# Fitting a minibinder to an Acinetobacter replication initiation protein

This site posed a problem of mixed chemistry: aromatic and aliphatic side chains lay among lysines, aspartates and loops with exposed backbone. A binder had to cover the greasy parts while providing partners for any polar groups it buried. The target was the replication initiation protein of Acinetobacter baumannii, possibly a single domain of it, and the binder was a helical miniprotein of 93 residues.

Target sequence: MINRLYENLPKKPYCTSDFFGLKIRDKKQAIRHSHIQINHPNFKRYIVIDADYPGAATAWRYDFDDNIPVPNLIVVNPENTHCHFYYELEAPVSFTESSSKRAQEFYNSVSKKLTEVLKGDSKYVGLIAKNPAHEKWIVEVPR

Starting binder: MSEKEILEIVDKILEQIENDELDLKFNKKAVKVLKKEAPDSDLGKVVIQLLKNLIELEENGEDSEETKQNIKQFAKAVKEHGPDAKSALFTNI

Computed backbone of the complex, before any changes:
Amino acid sequence: MINRLYENLPKKPYCTSDFFGLKIRDKKQAIRHSHIQINHPNFKRYIVIDADYPGAATAWRYDFDDNIPVPNLIVVNPENTHCHFYYELEAPVSFTESSSKRAQEFYNSVSKKLTEVLKGDSKYVGLIAKNPAHEKWIVEVPR
Amino acid sequence: MSEKEILEIVDKILEQIENDELDLKFNKKAVKVLKKEAPDSDLGKVVIQLLKNLIELEENGEDSEETKQNIKQFAKAVKEHGPDAKSALFTNI
């Protein structure tokens, strides 16, 4: 999955390793940063949920409702146990001006529902996410 | 410097991208004004980064529609979230 995620990155994604230095770099350089733009601006393939509470990476399996879809990746900050849940779509949703609004609304509705059931941050817009390829994070591939 | 005035700079960023007409002089001046008049504003800091991204794009001579769309996407999110833009764009550490 991480190789596929790399292939799907924008050519020059936003990236940062701190909150004050938002950079645009080619993806070969950008992948070295702790936080990266995950989706192409016009073709979204990933839904990312920001869970900024302790123990989030285990809570989805054991402490919440049984109806939670299994994430494709969980990217965990080992220092505070917050995480990003990654869901990969089978096909990207186009967000160009000429694209189907129904598909965009479905993408947004699914993202909102996943945020609700995972008790994620409702203000998170999903543009910059914890980079699964960065050594700072613990990456889990749940079954 | 008020949050409304900072968001007016975001409108100028969006206008530059939509018209495909980057204004390097405006962008450099806006960075200086924000650093002087809003140095401790989280919103101001985010907008400075967007302006620097436009300045870098113009100075490097990069003609990347994808990069312009990236900056546009981020600027729209800043406009939508106002003073909450930093927390909305970035995860908590």

Every structure and effect described here was computed, and none was measured. Each candidate was made from the running best and compared with it. Target residues are called such throughout; all others belong to the binder.

## Helices 3 and 4 and the binder's tail

The predicted effect of E66S on binding, judged against the starting design, was a reduction. In helix 4, E66 had rested on target P10, K11 and P41 and hydrogen-bonded to target H40 and the backbone of target K11 and K12. The variant could not be placed with confidence, but serine was presumably too short to span that pocket.

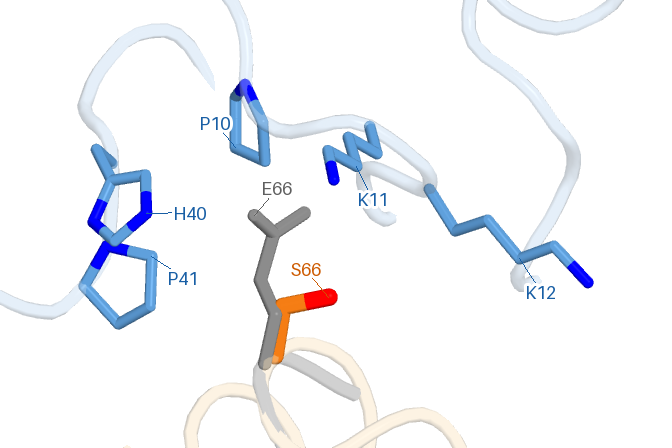
E66S, laid onto the earlier design's pose beside target P10, K11, K12, H40 and P41, with the old side chain gray, the new one orange and target residues blue. Each close-up shows one of several predicted models, with close polar atoms joined by dashes; some don't hold up in repeat predictions, and the text doesn't count them.

K45L, in helix 3, was expected to leave the complex essentially unchanged. Lysine and leucine both only grazed target F20, so the extra hydrophobicity apparently had little to work with.

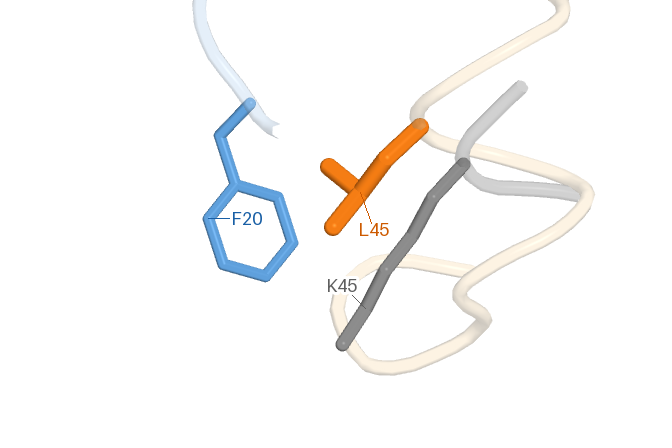
K45L beside target F20.

The candidate with K45I, N70W and A88L seemed, in the prediction, to bind less strongly than the running best. No reliable pose emerged. N70 had been closely surrounded in helix 4, lying against target Y14 and P41 and hydrogen-bonding to target Q37 and the backbone of target K12. Tryptophan may have crowded that space, but A88, which paired backbones with target V125, and the peripheral K45 changed too, so the cause stayed open.

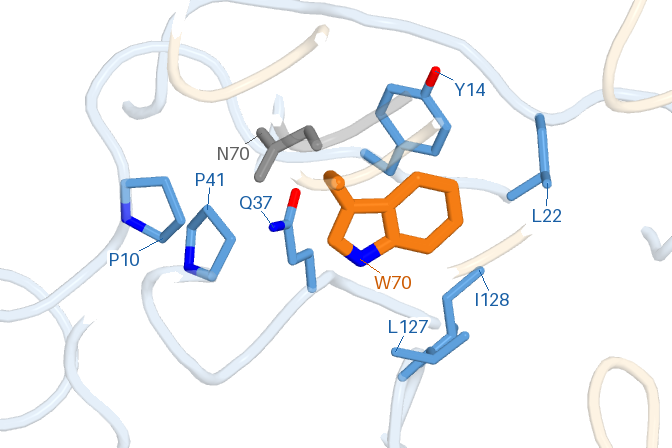
N70W among target P10, Y14, L22, Q37, P41, L127 and I128.

The model suggested that I93L left affinity about where it was. The terminal isoleucine had leaned on target F19, its backbone bonded to target N77 and N80. Leucine merely brushed F19, hinting that those contacts contributed little.

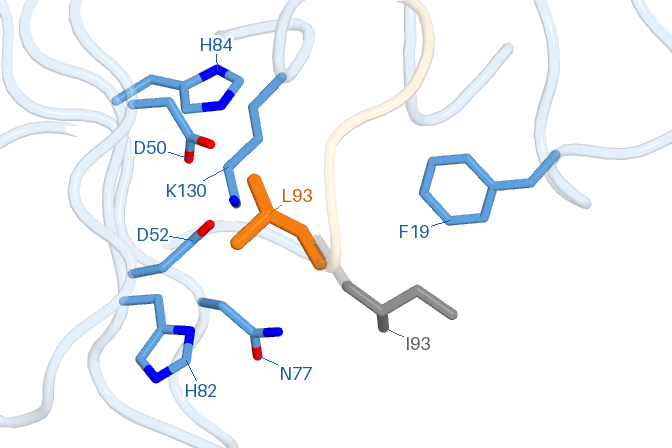
I93L near target F19, D50, D52, N77, H82, H84 and K130.

With E56K and T67L, affinity was predicted to decrease. In helix 3, E56 had formed a salt bridge with target R25, and lysine put a like charge there instead. In helix 4, L67 kept threonine's contact with target I24 and added target K12, while N70 lost its bond to that lysine's backbone and I71 lost target I24. Repulsion was a plausible cause, though the larger leucine may also have disturbed its neighbours.

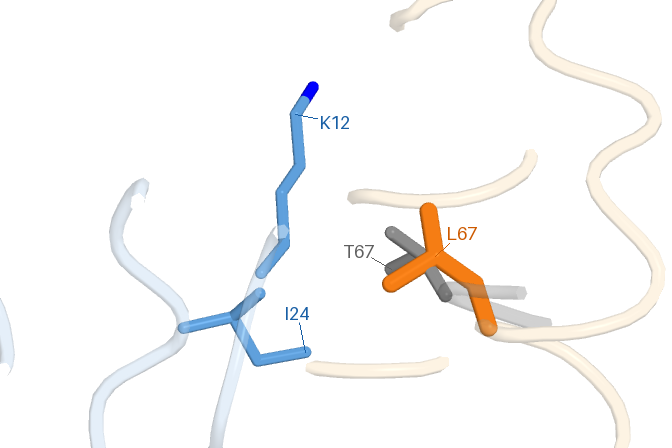
T67L beside target K12 and I24.

The computed effect of K45V with E62L was neutral, and neither was kept. Valine lost the faint contact with target F20, and leucine gave up the salt bridge from the loop residue E62 to target K12. That ion pair appeared dispensable, as solvent-exposed ones often are.

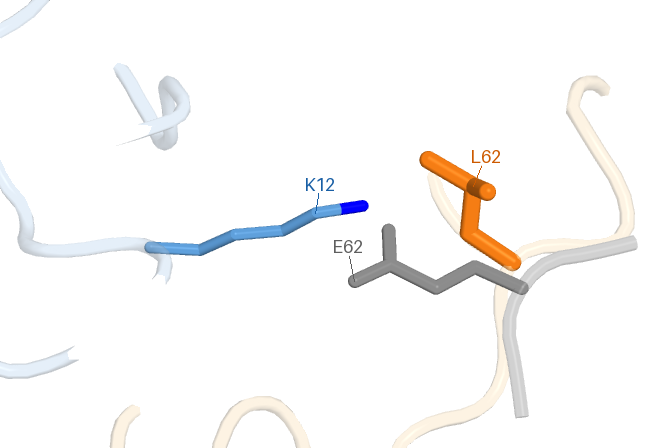
E62L beside target K12.

N70S was expected to strengthen the complex greatly, and it became the running best. Serine kept the contact with target Y14 and the hydrogen bond to target Q37, but let go of target P41 and the backbone of target K12. Meanwhile I71 reached target Y14, and Q49 stopped resting on target L22. A smaller polar residue probably let helix 4 settle better against the tyrosine, a reading consistent with the earlier tryptophan variant.

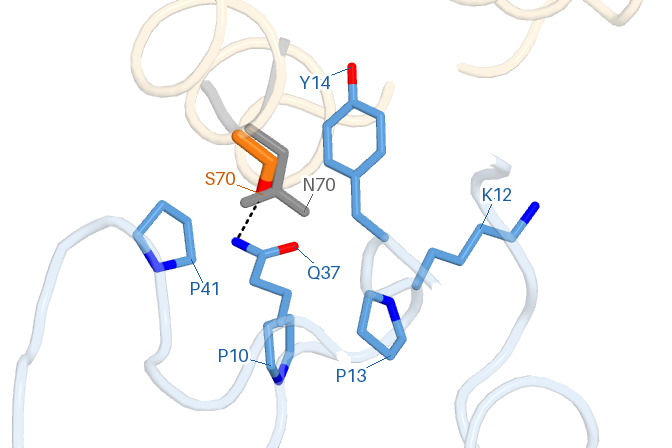
N70S with target P10, K12, P13, Y14, Q37 and P41.

In the prediction, the K45R variant seemed to bind about as strongly as the running best. Lysine now lay against target F20, and arginine, similarly long and positive, did the same.

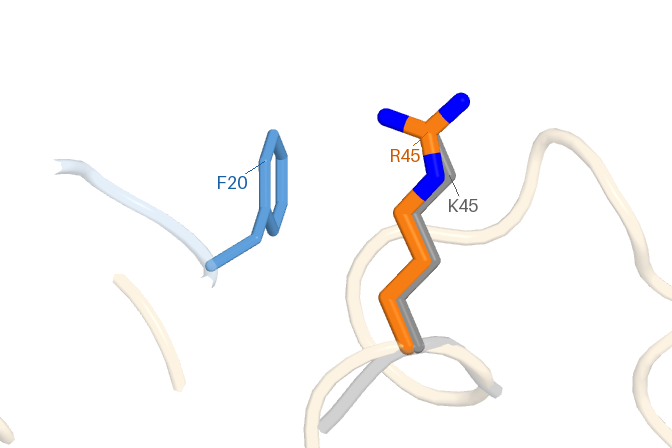
K45R beside target F20.

The model suggested that T67V with I93Q left affinity higher than before, and both were carried forward. Valine, close to threonine in shape but nonpolar, contacted target K12 as well as I24, and E66 picked up a hydrogen bond to that lysine's backbone. Q93 moved off target F19, and its backbone bonded to target N77 and K130 instead of N77 and N80. Either a snugger helix 4 or a more polar terminus could have been responsible.

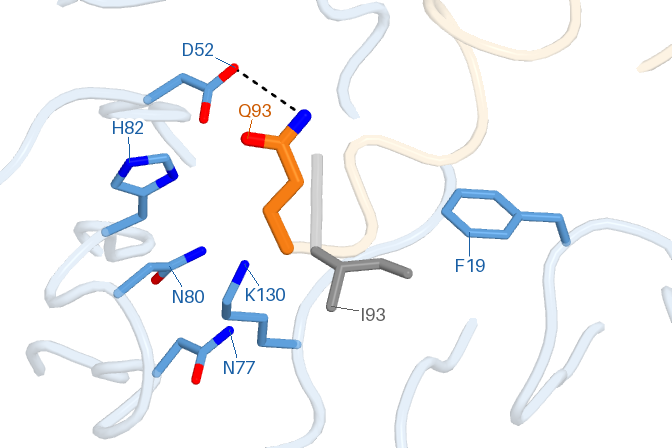
I93Q near target F19, D52, N77, N80, H82 and K130.

## Helix 5, the tail and helix 3

With S87K, in helix 5, affinity was predicted to stay put. Neither serine nor lysine made a lasting contact with the target.

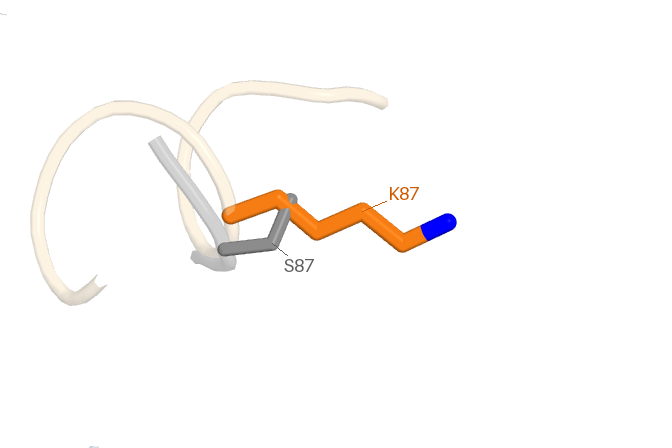
S87K, with no target residue close enough to be drawn.

The predicted effect of K45R, L51H and T91G together was an improvement, making this candidate the running best. R45 stayed on target F20, and position 51 in helix 3 had no persistent target contact before or after. In the tail, T91 had lain against target D50 and Y124 and hydrogen-bonded to target H84; glycine only skimmed the surface. However, F90 gained target I128, the backbone of N92 bonded to target D50, and N53 bonded to the backbone of target L22. Glycine's flexibility may have let the tail reseat, although its effect was never isolated.

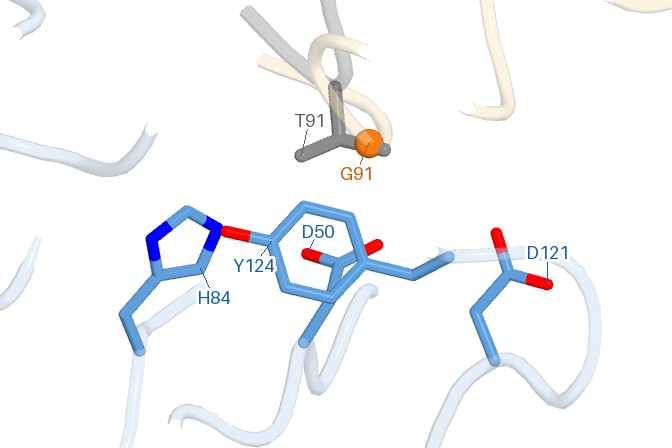
T91G near target D50, H84, D121 and Y124.

S87K, tried on this new background, was expected to leave the complex about as stable as before. This time lysine formed salt bridges with target D52 and D121, where serine had made no lasting contact, and Q49 bonded to the backbone of target F20. The cost of taking those charges out of water may have offset their attraction.

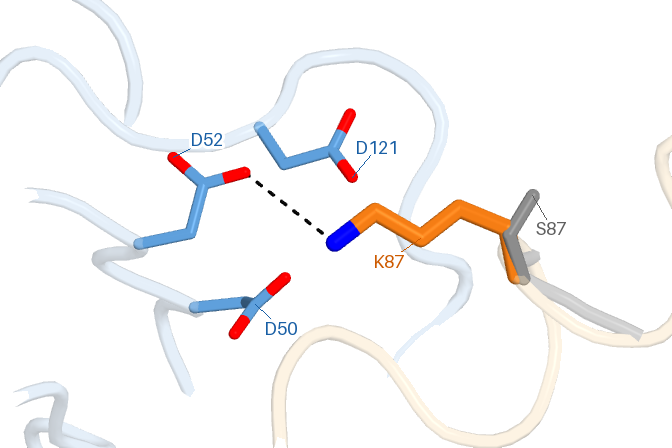
S87K near target D50, D52 and D121.

The L50M variant seemed, by computation, to match the running best in binding strength. Leucine in helix 3 had grazed target Y14, and methionine made no lasting contact. N53 and I71 also lost that tyrosine, so the contacts did not explain the neutral result.

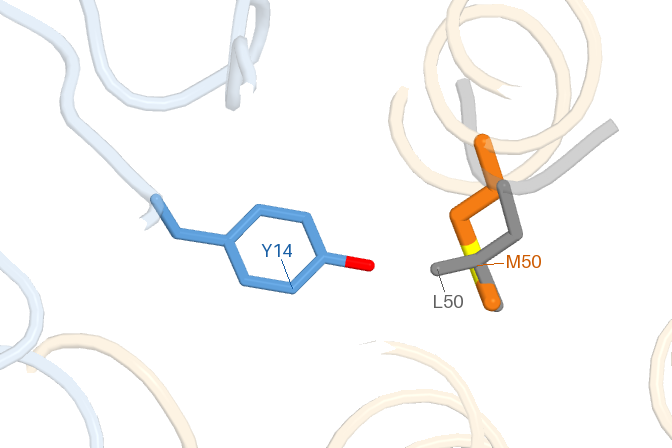
L50M beside target Y14.

## Helix 4 and its neighbouring helices

The model suggested that E66T, I71E and K86R together lowered affinity. Threonine still touched target H40 and P41 but lost glutamate's hydrogen bonds. E71 traded hydrophobic contact with target Y14 and I24 for a hydrogen bond to the tyrosine, from which N53 disengaged. In helix 5, R86 lay on target F19 and F20 just as lysine had. The helix 4 mutations were thus the likelier causes, one shortening an anchor and the other putting charge on a greasy patch.

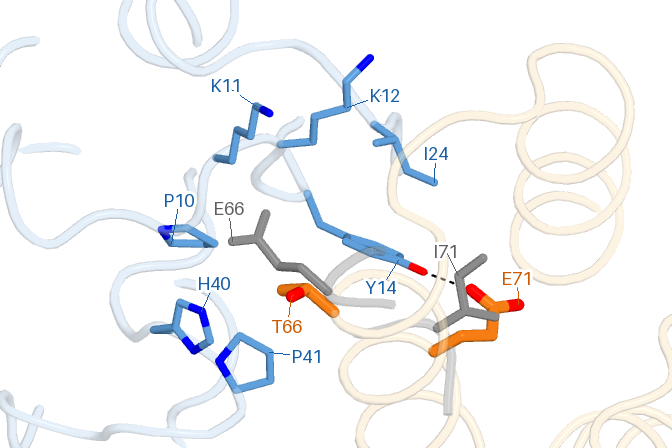
E66T and I71E with target P10, K11, K12, Y14, I24, H40 and P41.

With E66Q alone, affinity was predicted to decrease. Glutamine still contacted target P10, H40 and P41, but the hydrogen bonds to target H40 and the backbone of target K11 and K12 disappeared, as did N53's bond to target L22. Since glutamine has glutamate's reach, the carboxylate itself appeared to matter, and serine and threonine had lacked it too.

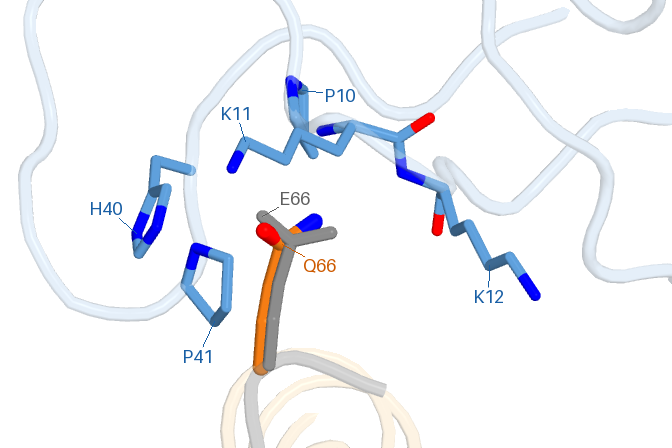
E66Q with target P10, K11, K12, H40 and P41.

The computed effect of S87K with L89V was a reduction in binding. K87 now only brushed target Y124. In helix 5, L89 had loosely touched several target residues, including L22 and V125, whereas valine settled on target L127 and I128 and paired backbones with the latter. N53 lost its bond to target L22. Lysine alone had been neutral, which pointed to valine or the combination, though the local contacts offered no clear reason.

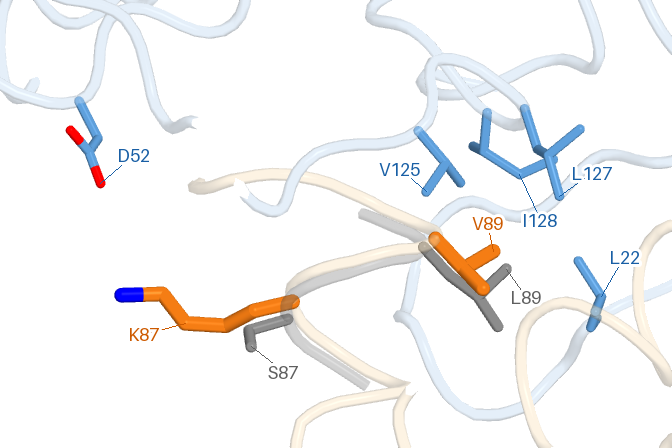
L89V and S87K near target L22, D52, V125, L127 and I128.

F74Y with H81W, both in helix 4, was expected to weaken the complex. F74 had nestled among target Y14, L22, Q37, L127 and I128, and tyrosine lost Q37 and I128. W81 kept histidine's contact with target V125 and added target K123. Elsewhere, N53 lost its bond to target L22, and E66 no longer rested on target H40. A hydroxyl may have fitted this largely nonpolar pocket poorly, but the bulky tryptophan could not be excluded.

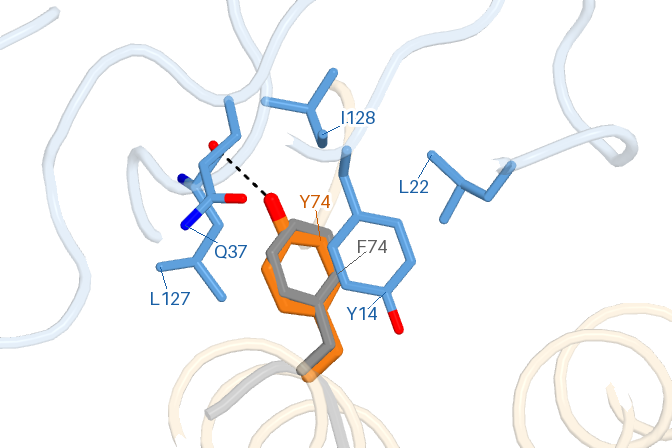
F74Y among target Y14, L22, Q37, L127 and I128.

The candidate with I9Y and V46F seemed, in the prediction, to bind more strongly, and it became the running best. Position 9, in helix 1, had no persistent target contact either way. V46 in helix 3 had none either, but phenylalanine reached target F20 and L22, while F90 gained target H35. Covering that hydrophobic patch was the natural explanation, though an indirect contribution from Y9 remained possible.

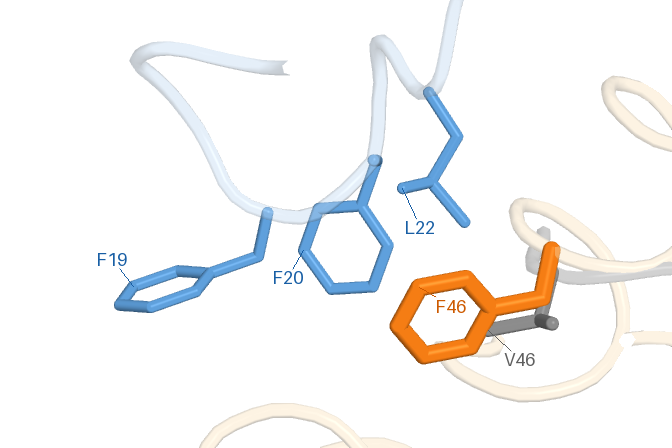
V46F beside target F19, F20 and L22.

The model suggested that N53F, F74I and F90W left affinity far lower than before. F53 lay on target L22, K23 and I24 but could not replace asparagine's hydrogen bonds to target Y14 and the backbone of target L22. I74 retained only target Y14 from phenylalanine's pocket. W90 slipped off target L22 and I128 toward target D18, and F46 lost target F20. The central packing had probably loosened at several points, and no single mutation could be blamed.

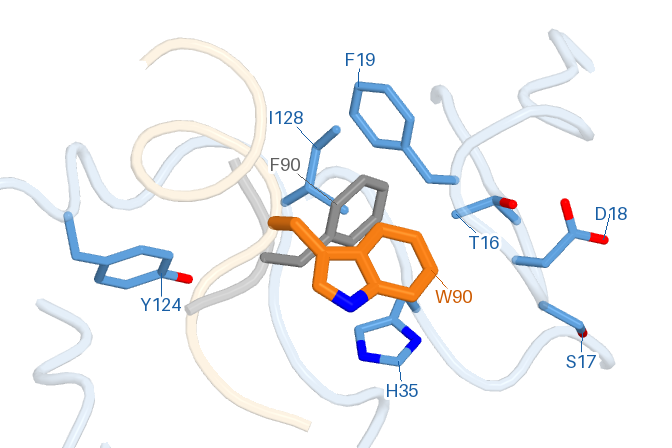
F90W among target T16, S17, D18, F19, H35, Y124 and I128.

## What this target wanted from a binder

The overall best design carried I9Y, K45R, V46F, L51H, T67V, N70S, T91G and I93Q. Its interface was confidently modelled, and it was predicted to bind far better than the start.

Final binder: MSEKEILEYVDKILEQIENDELDLKFNKKAVKVLKKEAPDSDLGRFVIQLHKNLIELEENGEDSEEVKQSIKQFAKAVKEHGPDAKSALFGNQ

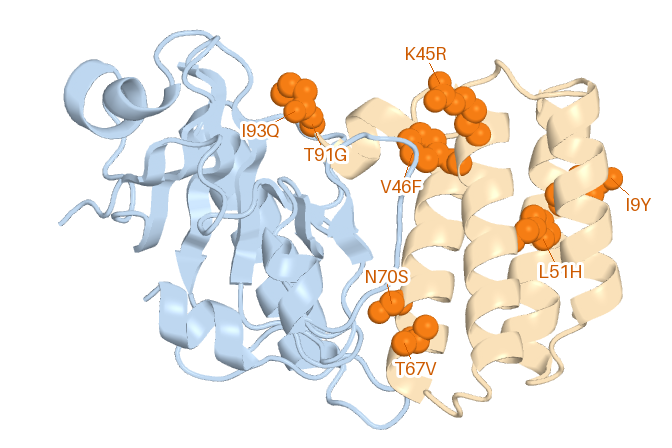
The whole final complex, with the target pale blue, the binder pale orange and the side chains that differ from the start as orange spheres.

The clearest preferences in the predictions, each supported by single mutations, were glutamate at binder position 66, facing target H40 and the backbone of target K11 and K12, and a small polar residue at 70, beside target Y14 and Q37.

On evidence from combined mutations, the predictions also favored phenylalanines at 46, 74 and 90 around target L22, and aliphatic V67 and I71 on target I24. They favored N53 as a hydrogen-bonding partner, E56 opposite target R25, and a flexible, polar tail with G91 and Q93.

Positions 45, 62 and 87 were tolerant, and new salt bridges from 87 brought no predicted gain. The predictions argued against removing the carboxylate at 66 and, more tentatively, against bulk at 70, charge at 71, a positive residue at 56, or reshaping the aromatics at 74 and 90.